Biochemist: The target is a DUF4406 domain-containing protein from Leptotrichia: MKIFISQPMRNKSHANIEQEREKIVSRLKEEYGEIEIIDSVFPMIPGKRNSSLRYLAKSLELMCNADIVVFAQGYEYARGCKIEYECAVKYGLAVKIL

The starting nanobody, numbered sequentially along its chain, is: QLQLVESGGGLVQAGGSLRLSCTASGSYLQIGWFRQGPGKEREFVASINLPGGRIYYADSVKGRFTISRDNAKNTLYLQMNSLKSEDTAVYYCAAMRDNELGDKENHWGKGTRVTVSS

Structure prediction before any mutation:
């Protein structure tokens, strides 16, 4: 099962982000068994212009391969996550809200 | 605000080595190095993704450059070995983090010049 995780990261330390991610993955493994996480395993995107939009475009491309799209707590307050949510719902992807 | 300060650039002969440093004044999700040679576009060199710690290199530098990070000092390093004239460029430290709106965006240092003489 391939899972894309939309996780807001604003105002969080590196340690908090990693700890939250580990908890989410553990919970998903308990629920679904064997899983493959499709997330930001890509190098930094070059260019100064519209970098946020470029990162969103990459996220949307990765979502195309997901069996389910999972939204972490607080996603509704991050513009990028909200757009990912809208795309997942409008294009009929399976969605789980944590 | 995230601020990035590079250091360690200079003049070095081909085949030589140089180590660049980048001190960061905040949190980020990815951090790495880009470079811009004369008359060229800025190109990716190497990066670290902090969730999971995964490292990426451009093909042109694999085996010659090593990226590393000292978490206690919040400092990124680029060890450059077996330098070639093609490595002559301004090297930029860059970081990606969420902005105030919750979008991912790049932040750039001012760069440090590396000149490789033959």
């Amino acid at each position: 099962m391939k899972i894309f995780i939309s996780q807001p990261m604003r105002n969080k330390s590196h340690a908090n982000i990693e700890q939250e991610r580990e908890k989410i993955v553990s919970r998903l493994k308990e629920e679904y068994g064997e899983i493959e996480i499709i997330d930001s395993v890509f190098p930094m995107i070059p260019g100064k212009r519209n970098s946020s939009l470029r990162y969103l475009a990459k996220s949307l491309e990765l979502m195309c391969n997901a069996d389910i799209v999972v939204f972490a707590q607080g996603y509704e307050y991050a513009r990028g996550c909200k757009i990912e949510y809208e795309c997942a719902v409008k294009y009929g992807l399976a969605v789980k809200i944590l | 605000q995230l601020q990035l300060v590079e250091s360690g650039g200079g003049l070095v002969q081909a085949g030589g080595s140089l180590r660049l440093s980048c001190t960061a004044s905040g949190s980020y999700l990815q951090i790495g190095w880009f470079r811009q040679g004369p008359g060229k576009e800025r190109e990716f060199v190497a990066s670290i993704n902090l969730p999971g710690g995964r490292i990426y290199y451009a093909d042109s530098v694999k085996g010659r450059f090593t990226i590393s990070r000292d978490n206690a000092k919040n400092t990124l390093y680029l060890q450059m070995n077996s330098l070639k004239s093609e490595d002559t460029a301004v090297y930029y430290c860059a970081a990606m983090r969420d902005n105030e709106l919750g979008d991912k965006e790049n932040h750039w240092g001012k760069g440090t010049r590396v000149t490789v003489s033959s």

Structural biologist: All structures and effects on binding here are computed predictions, not measurements.

Biochemist: What does the binder mutation Y28D do?

Structural biologist: Y28 rests against target H14 and hydrogen-bonds to it through its backbone. With aspartate, predicted binding is essentially unchanged, so the starting design remains the parent. D28 only grazes the target, but binder S27 gains a backbone hydrogen bond with H14, which may help compensate.

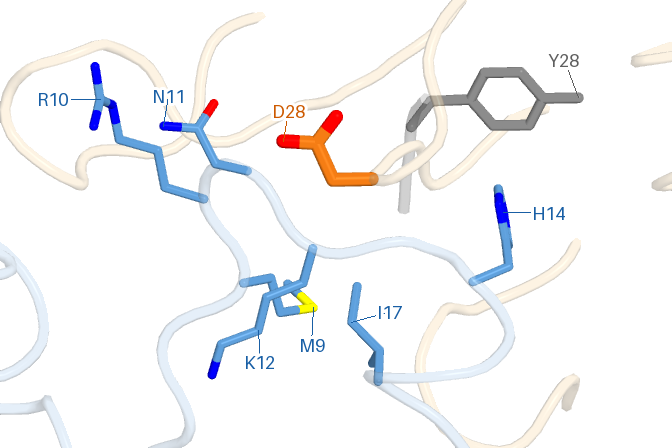
Y28D, with the old side chain in gray, the new one in orange and target residues, including M9, H14 and I17, in blue. Throughout, dashed lines are the polar contacts of just the one model drawn; only those that persist from model to model count as bonds in the text.

Biochemist: What about N99Y?

Structural biologist: N99 makes only glancing contact with target R10 and S52. This candidate is expected to be a weaker binder. Its pose is too uncertain to supply a reason.

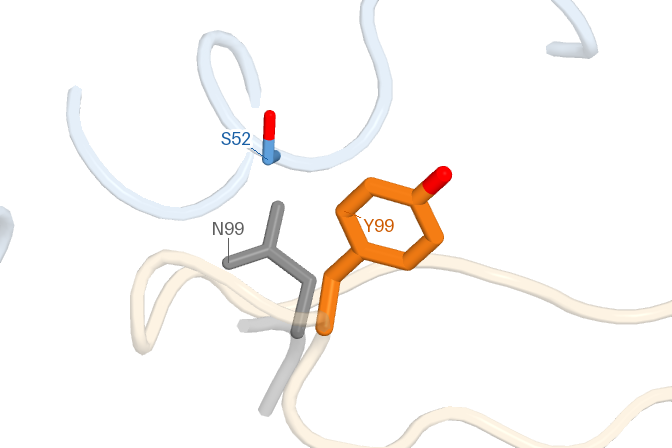
N99Y, shown with target S52.

Biochemist: And tyrosine in place of a lysine, K104Y?

Structural biologist: K104 lies against target Y55, and its backbone hydrogen-bonds to both the backbone and side chain of target S52. Predicted affinity is lower. Tyrosine still meets Y55 and the S52 side chain but loses the backbone-to-backbone bond, suggesting that the ring shifts the binder loop.

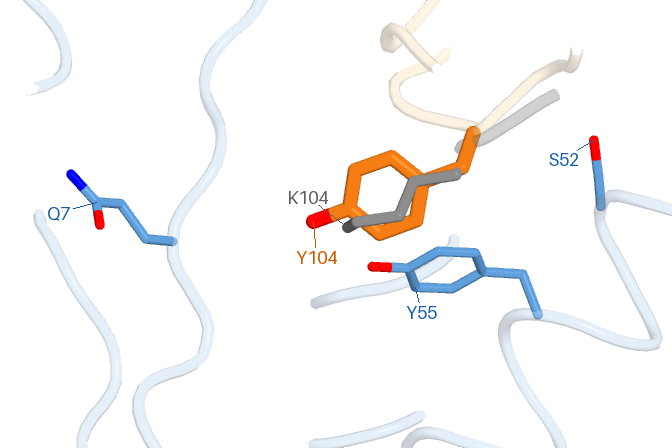
K104Y with target Q7, S52 and Y55.

Biochemist: How does E105Y fare next door?

Structural biologist: E105 just brushes target S51 and S52. The mutation is expected to reduce affinity sharply, and no reliable pose emerges. A large ring may not fit here, though that is conjecture.

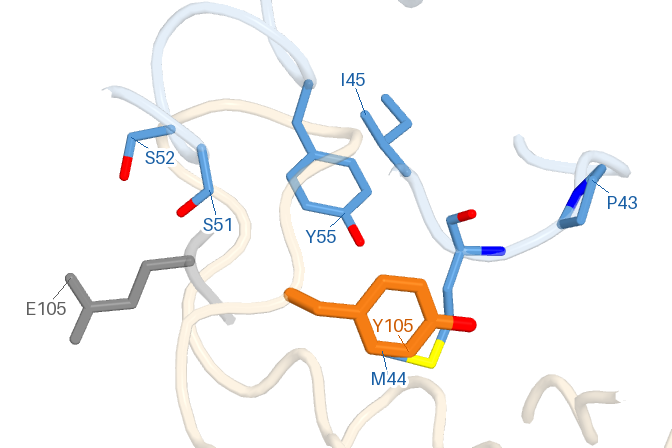
E105Y overlaid on the parent's pose, with target residues including S51, S52 and Y55.

Biochemist: What happens with Y28H?

Structural biologist: This again replaces the tyrosine lying against target H14. Predicted affinity is about the same, and the parent stays. Histidine hardly contacts H14, so, as with aspartate, the tyrosine's packing appears dispensable.

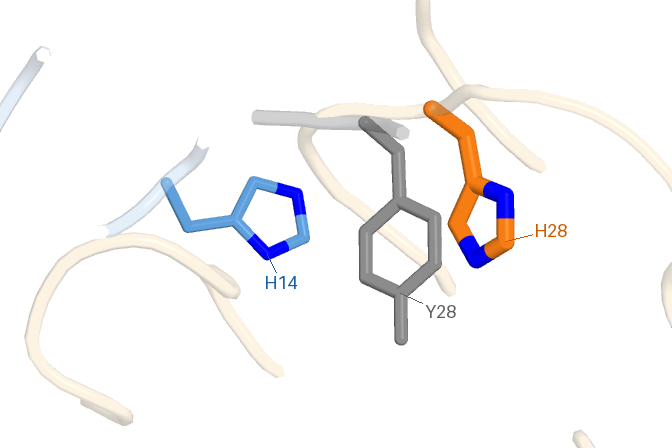
Y28H beside target H14.

Biochemist: And its neighbor, S27N?

Structural biologist: S27 scarcely reaches target K12 and H14. Predicted binding is unchanged, so the mutation is not kept. Asparagine settles against target K12 and S13, while binder Y28 loses its backbone hydrogen bond to H14. The gain and loss may cancel.

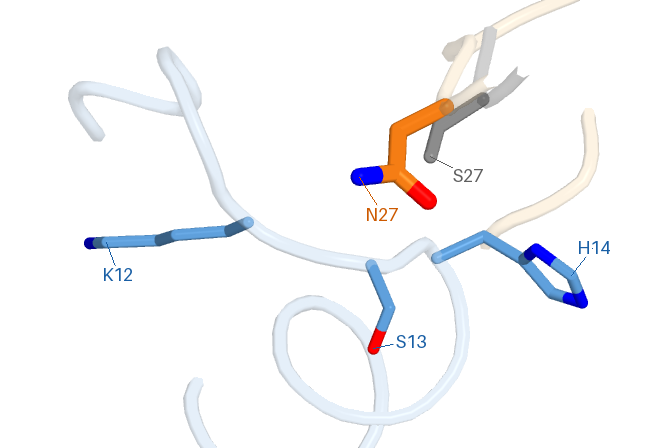
S27N with target K12, S13 and H14.

Biochemist: What does adding a side chain do in G102N?

Structural biologist: G102 lightly touches target R10, A78, R79 and G80. Predicted binding is reduced, even though asparagine contacts R10 and A78 and hydrogen-bonds to the R10 backbone. The loop may depend on glycine's small size or its unusual backbone freedom.

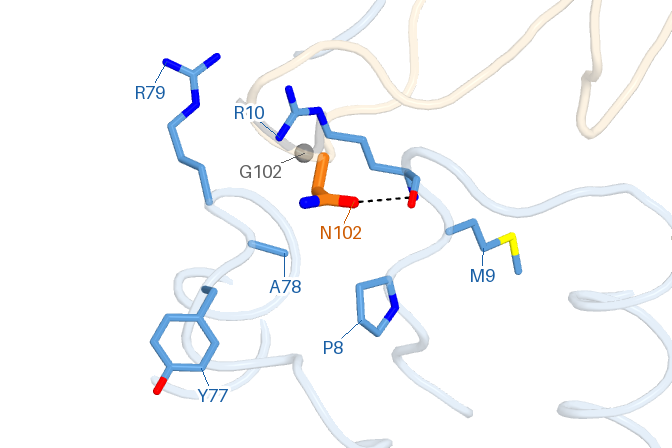
G102N with target residues including R10, A78 and R79.

Biochemist: How about D103W?

Structural biologist: D103 forms a salt bridge with target R79, hydrogen-bonds to the backbone of target G80 and touches target S52. The candidate is expected to bind more weakly. Tryptophan still lies against S52 and R79 but loses the salt bridge and hydrogen bond, and extra surface probably cannot replace them.

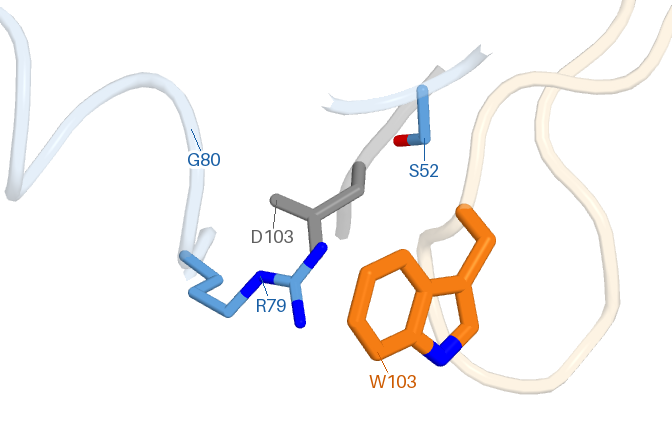
D103W with target S52, R79 and G80.

Biochemist: What is the prediction for L101P?

Structural biologist: L101 leans on target R79, and their backbones share a hydrogen bond. Predicted affinity is lower, with no dependable pose. Proline lacks an amide hydrogen and restricts the backbone, so it could disrupt that pairing.

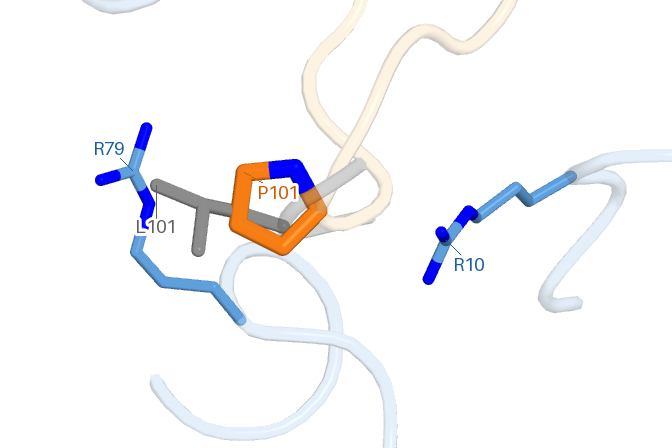
L101P with target R10 and R79.

Biochemist: What about D98Y?

Structural biologist: D98 sits against target M9 and R10 and hydrogen-bonds to their backbones. The mutation is expected to reduce affinity. Tyrosine keeps the packing but bonds to the backbone of target Q7 instead, while binder Q30 loses its hydrogen bond to target F42 and its contact with target M44. Accommodating this ring and its hydroxyl may shift the binder.

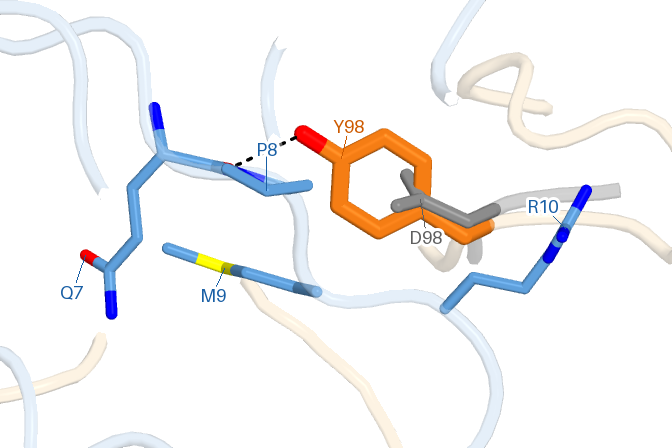
D98Y with target Q7, P8, M9 and R10.

Biochemist: And D98W at the same position?

Structural biologist: The same aspartate contacts with target M9 and R10 are at stake. Here predicted binding is roughly unchanged, and the starting design is still the parent. Tryptophan gives up the hydrogen bonds and nestles against target M9 and I17, so nonpolar contact can apparently stand in for them.

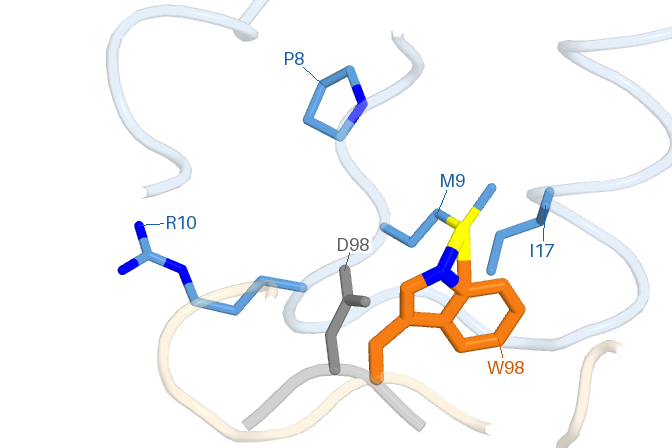
D98W with target P8, M9, R10 and I17.

Biochemist: How does G102V compare with the parent?

Structural biologist: This is the glycine that skims target R10 and A78 through G80. The candidate is expected to be a much weaker binder. It has no trustworthy pose, but valine branches close to the backbone and would plausibly suit a tight turn poorly.

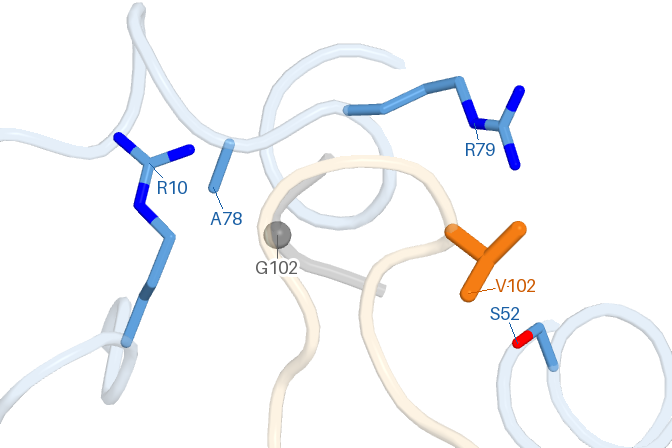
G102V overlaid on the parent's pose, with target R10, S52, A78 and R79.

Biochemist: And a charged residue there, G102E?

Structural biologist: The glycine's light contacts include target R10 and R79, both positively charged. Predicted binding is reduced, and the pose is uncertain. Polar, nonpolar and acidic replacements all fall short, which points to a need for glycine itself.

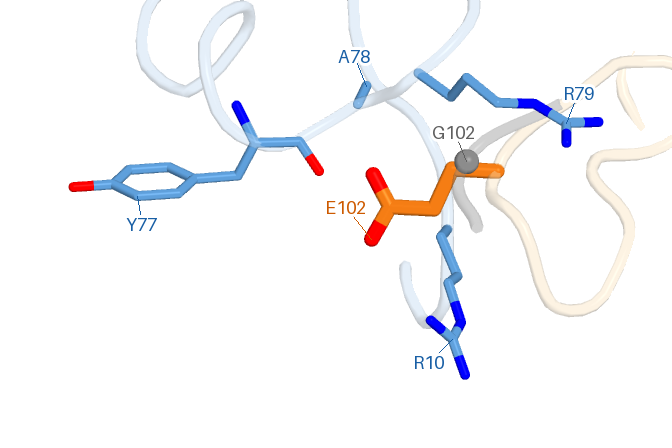
G102E with target R10, Y77, A78 and R79.

Biochemist: What does N49Y do?

Structural biologist: N49 only grazes target V41 and F42. The mutation is expected to enhance affinity, and this candidate becomes the parent. Tyrosine rests on V41, while binder P51 and M96 gain contact with target H14 and M44, respectively. The ring probably covers a nonpolar patch that asparagine is too short and polar to use.

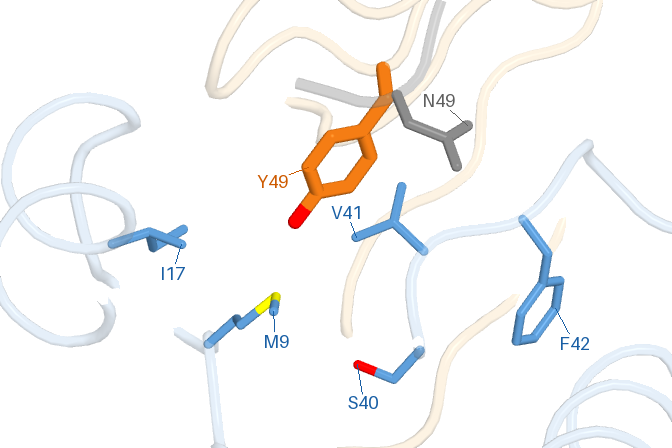
N49Y with target residues including M9, V41 and F42.

Biochemist: What about G52R on that parent?

Structural biologist: G52 has only marginal contact with target E18. Predicted affinity is higher, so G52R is carried forward with N49Y. Arginine lies against E18 and forms a salt bridge with it, and binder P51 now touches E18 too. These gains seem to outweigh repulsion from nearby target R21.

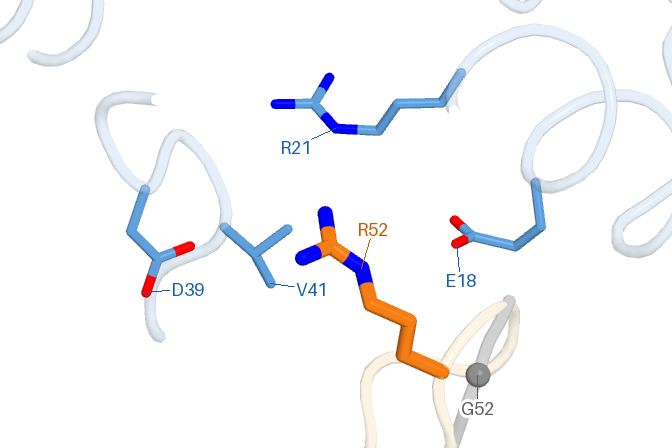
G52R with target E18, R21, D39 and V41.

Biochemist: How does E105V fare?

Structural biologist: E105 still just brushes target S51 and S52. Predicted binding is about the same, and the parent keeps its glutamate. Valine touches those serines just as lightly, and some hydrogen bonds elsewhere disappear without evident cost. That suggests the trouble with E105Y is bulk more than lost charge.

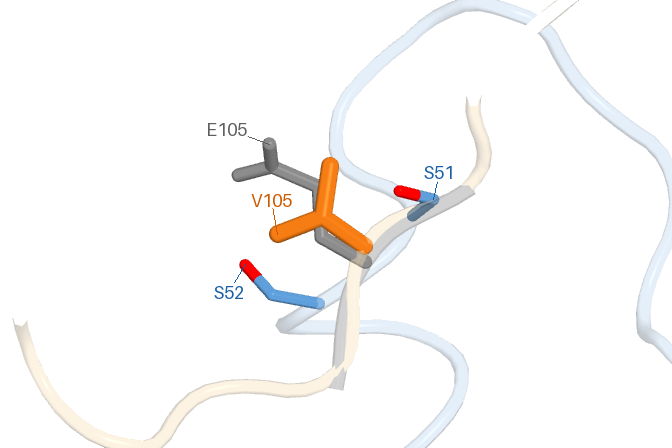
E105V beside target S51 and S52.

Biochemist: And K104I?

Structural biologist: In this parent, K104 rests on target Y55 and hydrogen-bonds through its backbone to target S52. The mutation is expected to reduce affinity and is dropped. Isoleucine keeps the Y55 contact but loses the S52 bond, and binder D98 loses its hydrogen bonds to target M9 and R10. Like tyrosine, it may position the loop less well than flexible lysine does.

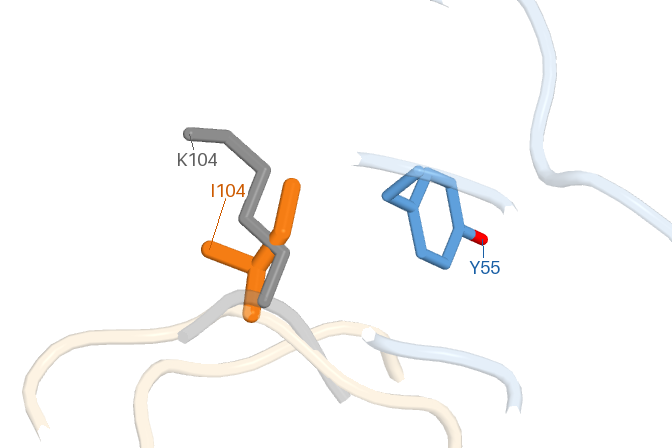
K104I beside target Y55.

Biochemist: What happens with D98I?

Structural biologist: D98 lies against target M9 and R10, hydrogen-bonded to their backbones. Predicted binding is improved, and the mutation is kept. Isoleucine retains the packing without those bonds, and binder L29 gains contact with target I17. Given the tyrosine and tryptophan results, a compact nonpolar shape seems to matter more than size.

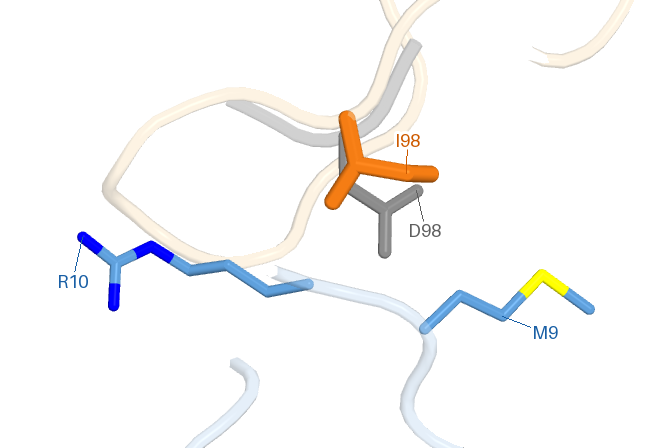
D98I with target M9 and R10.

Biochemist: Which candidate is best overall?

Structural biologist: N49Y/G52R/D98I, which has a confidently modelled interface and is expected to be a far stronger binder than the starting design. Its sequence is: QLQLVESGGGLVQAGGSLRLSCTASGSYLQIGWFRQGPGKEREFVASIYLPRGRIYYADSVKGRFTISRDNAKNTLYLQMNSLKSEDTAVYYCAAMRINELGDKENHWGKGTRVTVSS

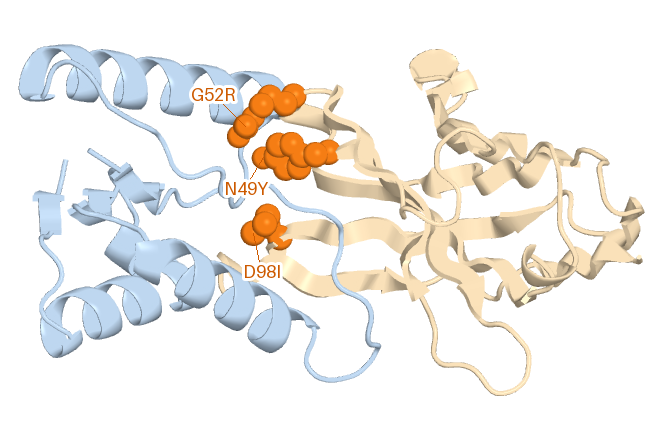
The whole final complex, with the target in pale blue, the binder in pale orange and the N49Y/G52R/D98I side chains as orange spheres.

Biochemist: So what does this target want from a binder?

Structural biologist: The predictions favor a compact nonpolar side chain at binder position 98, against target M9 and R10, and an aromatic one at 49, against target V41. At 52 they favor arginine, which in the final model forms salt bridges with target E18 and D39. Binder Q30, F34, Y56 and N106 also engage the target loop from V41 to P46, although no candidate tests them.

They also favor preserving the binder loop that meets target S52, Y55, R79 and G80: leucine at 101 with its backbone pairing, glycine at 102, aspartate at 103 for the salt bridge and lysine at 104. Binder positions 27 and 28 look tolerant. The changes to avoid are tyrosine at 98, 99 or 105, proline at 101, a side chain at 102, and replacements that cost the polar bonds at 103 or disturb the backbone bonds at 104.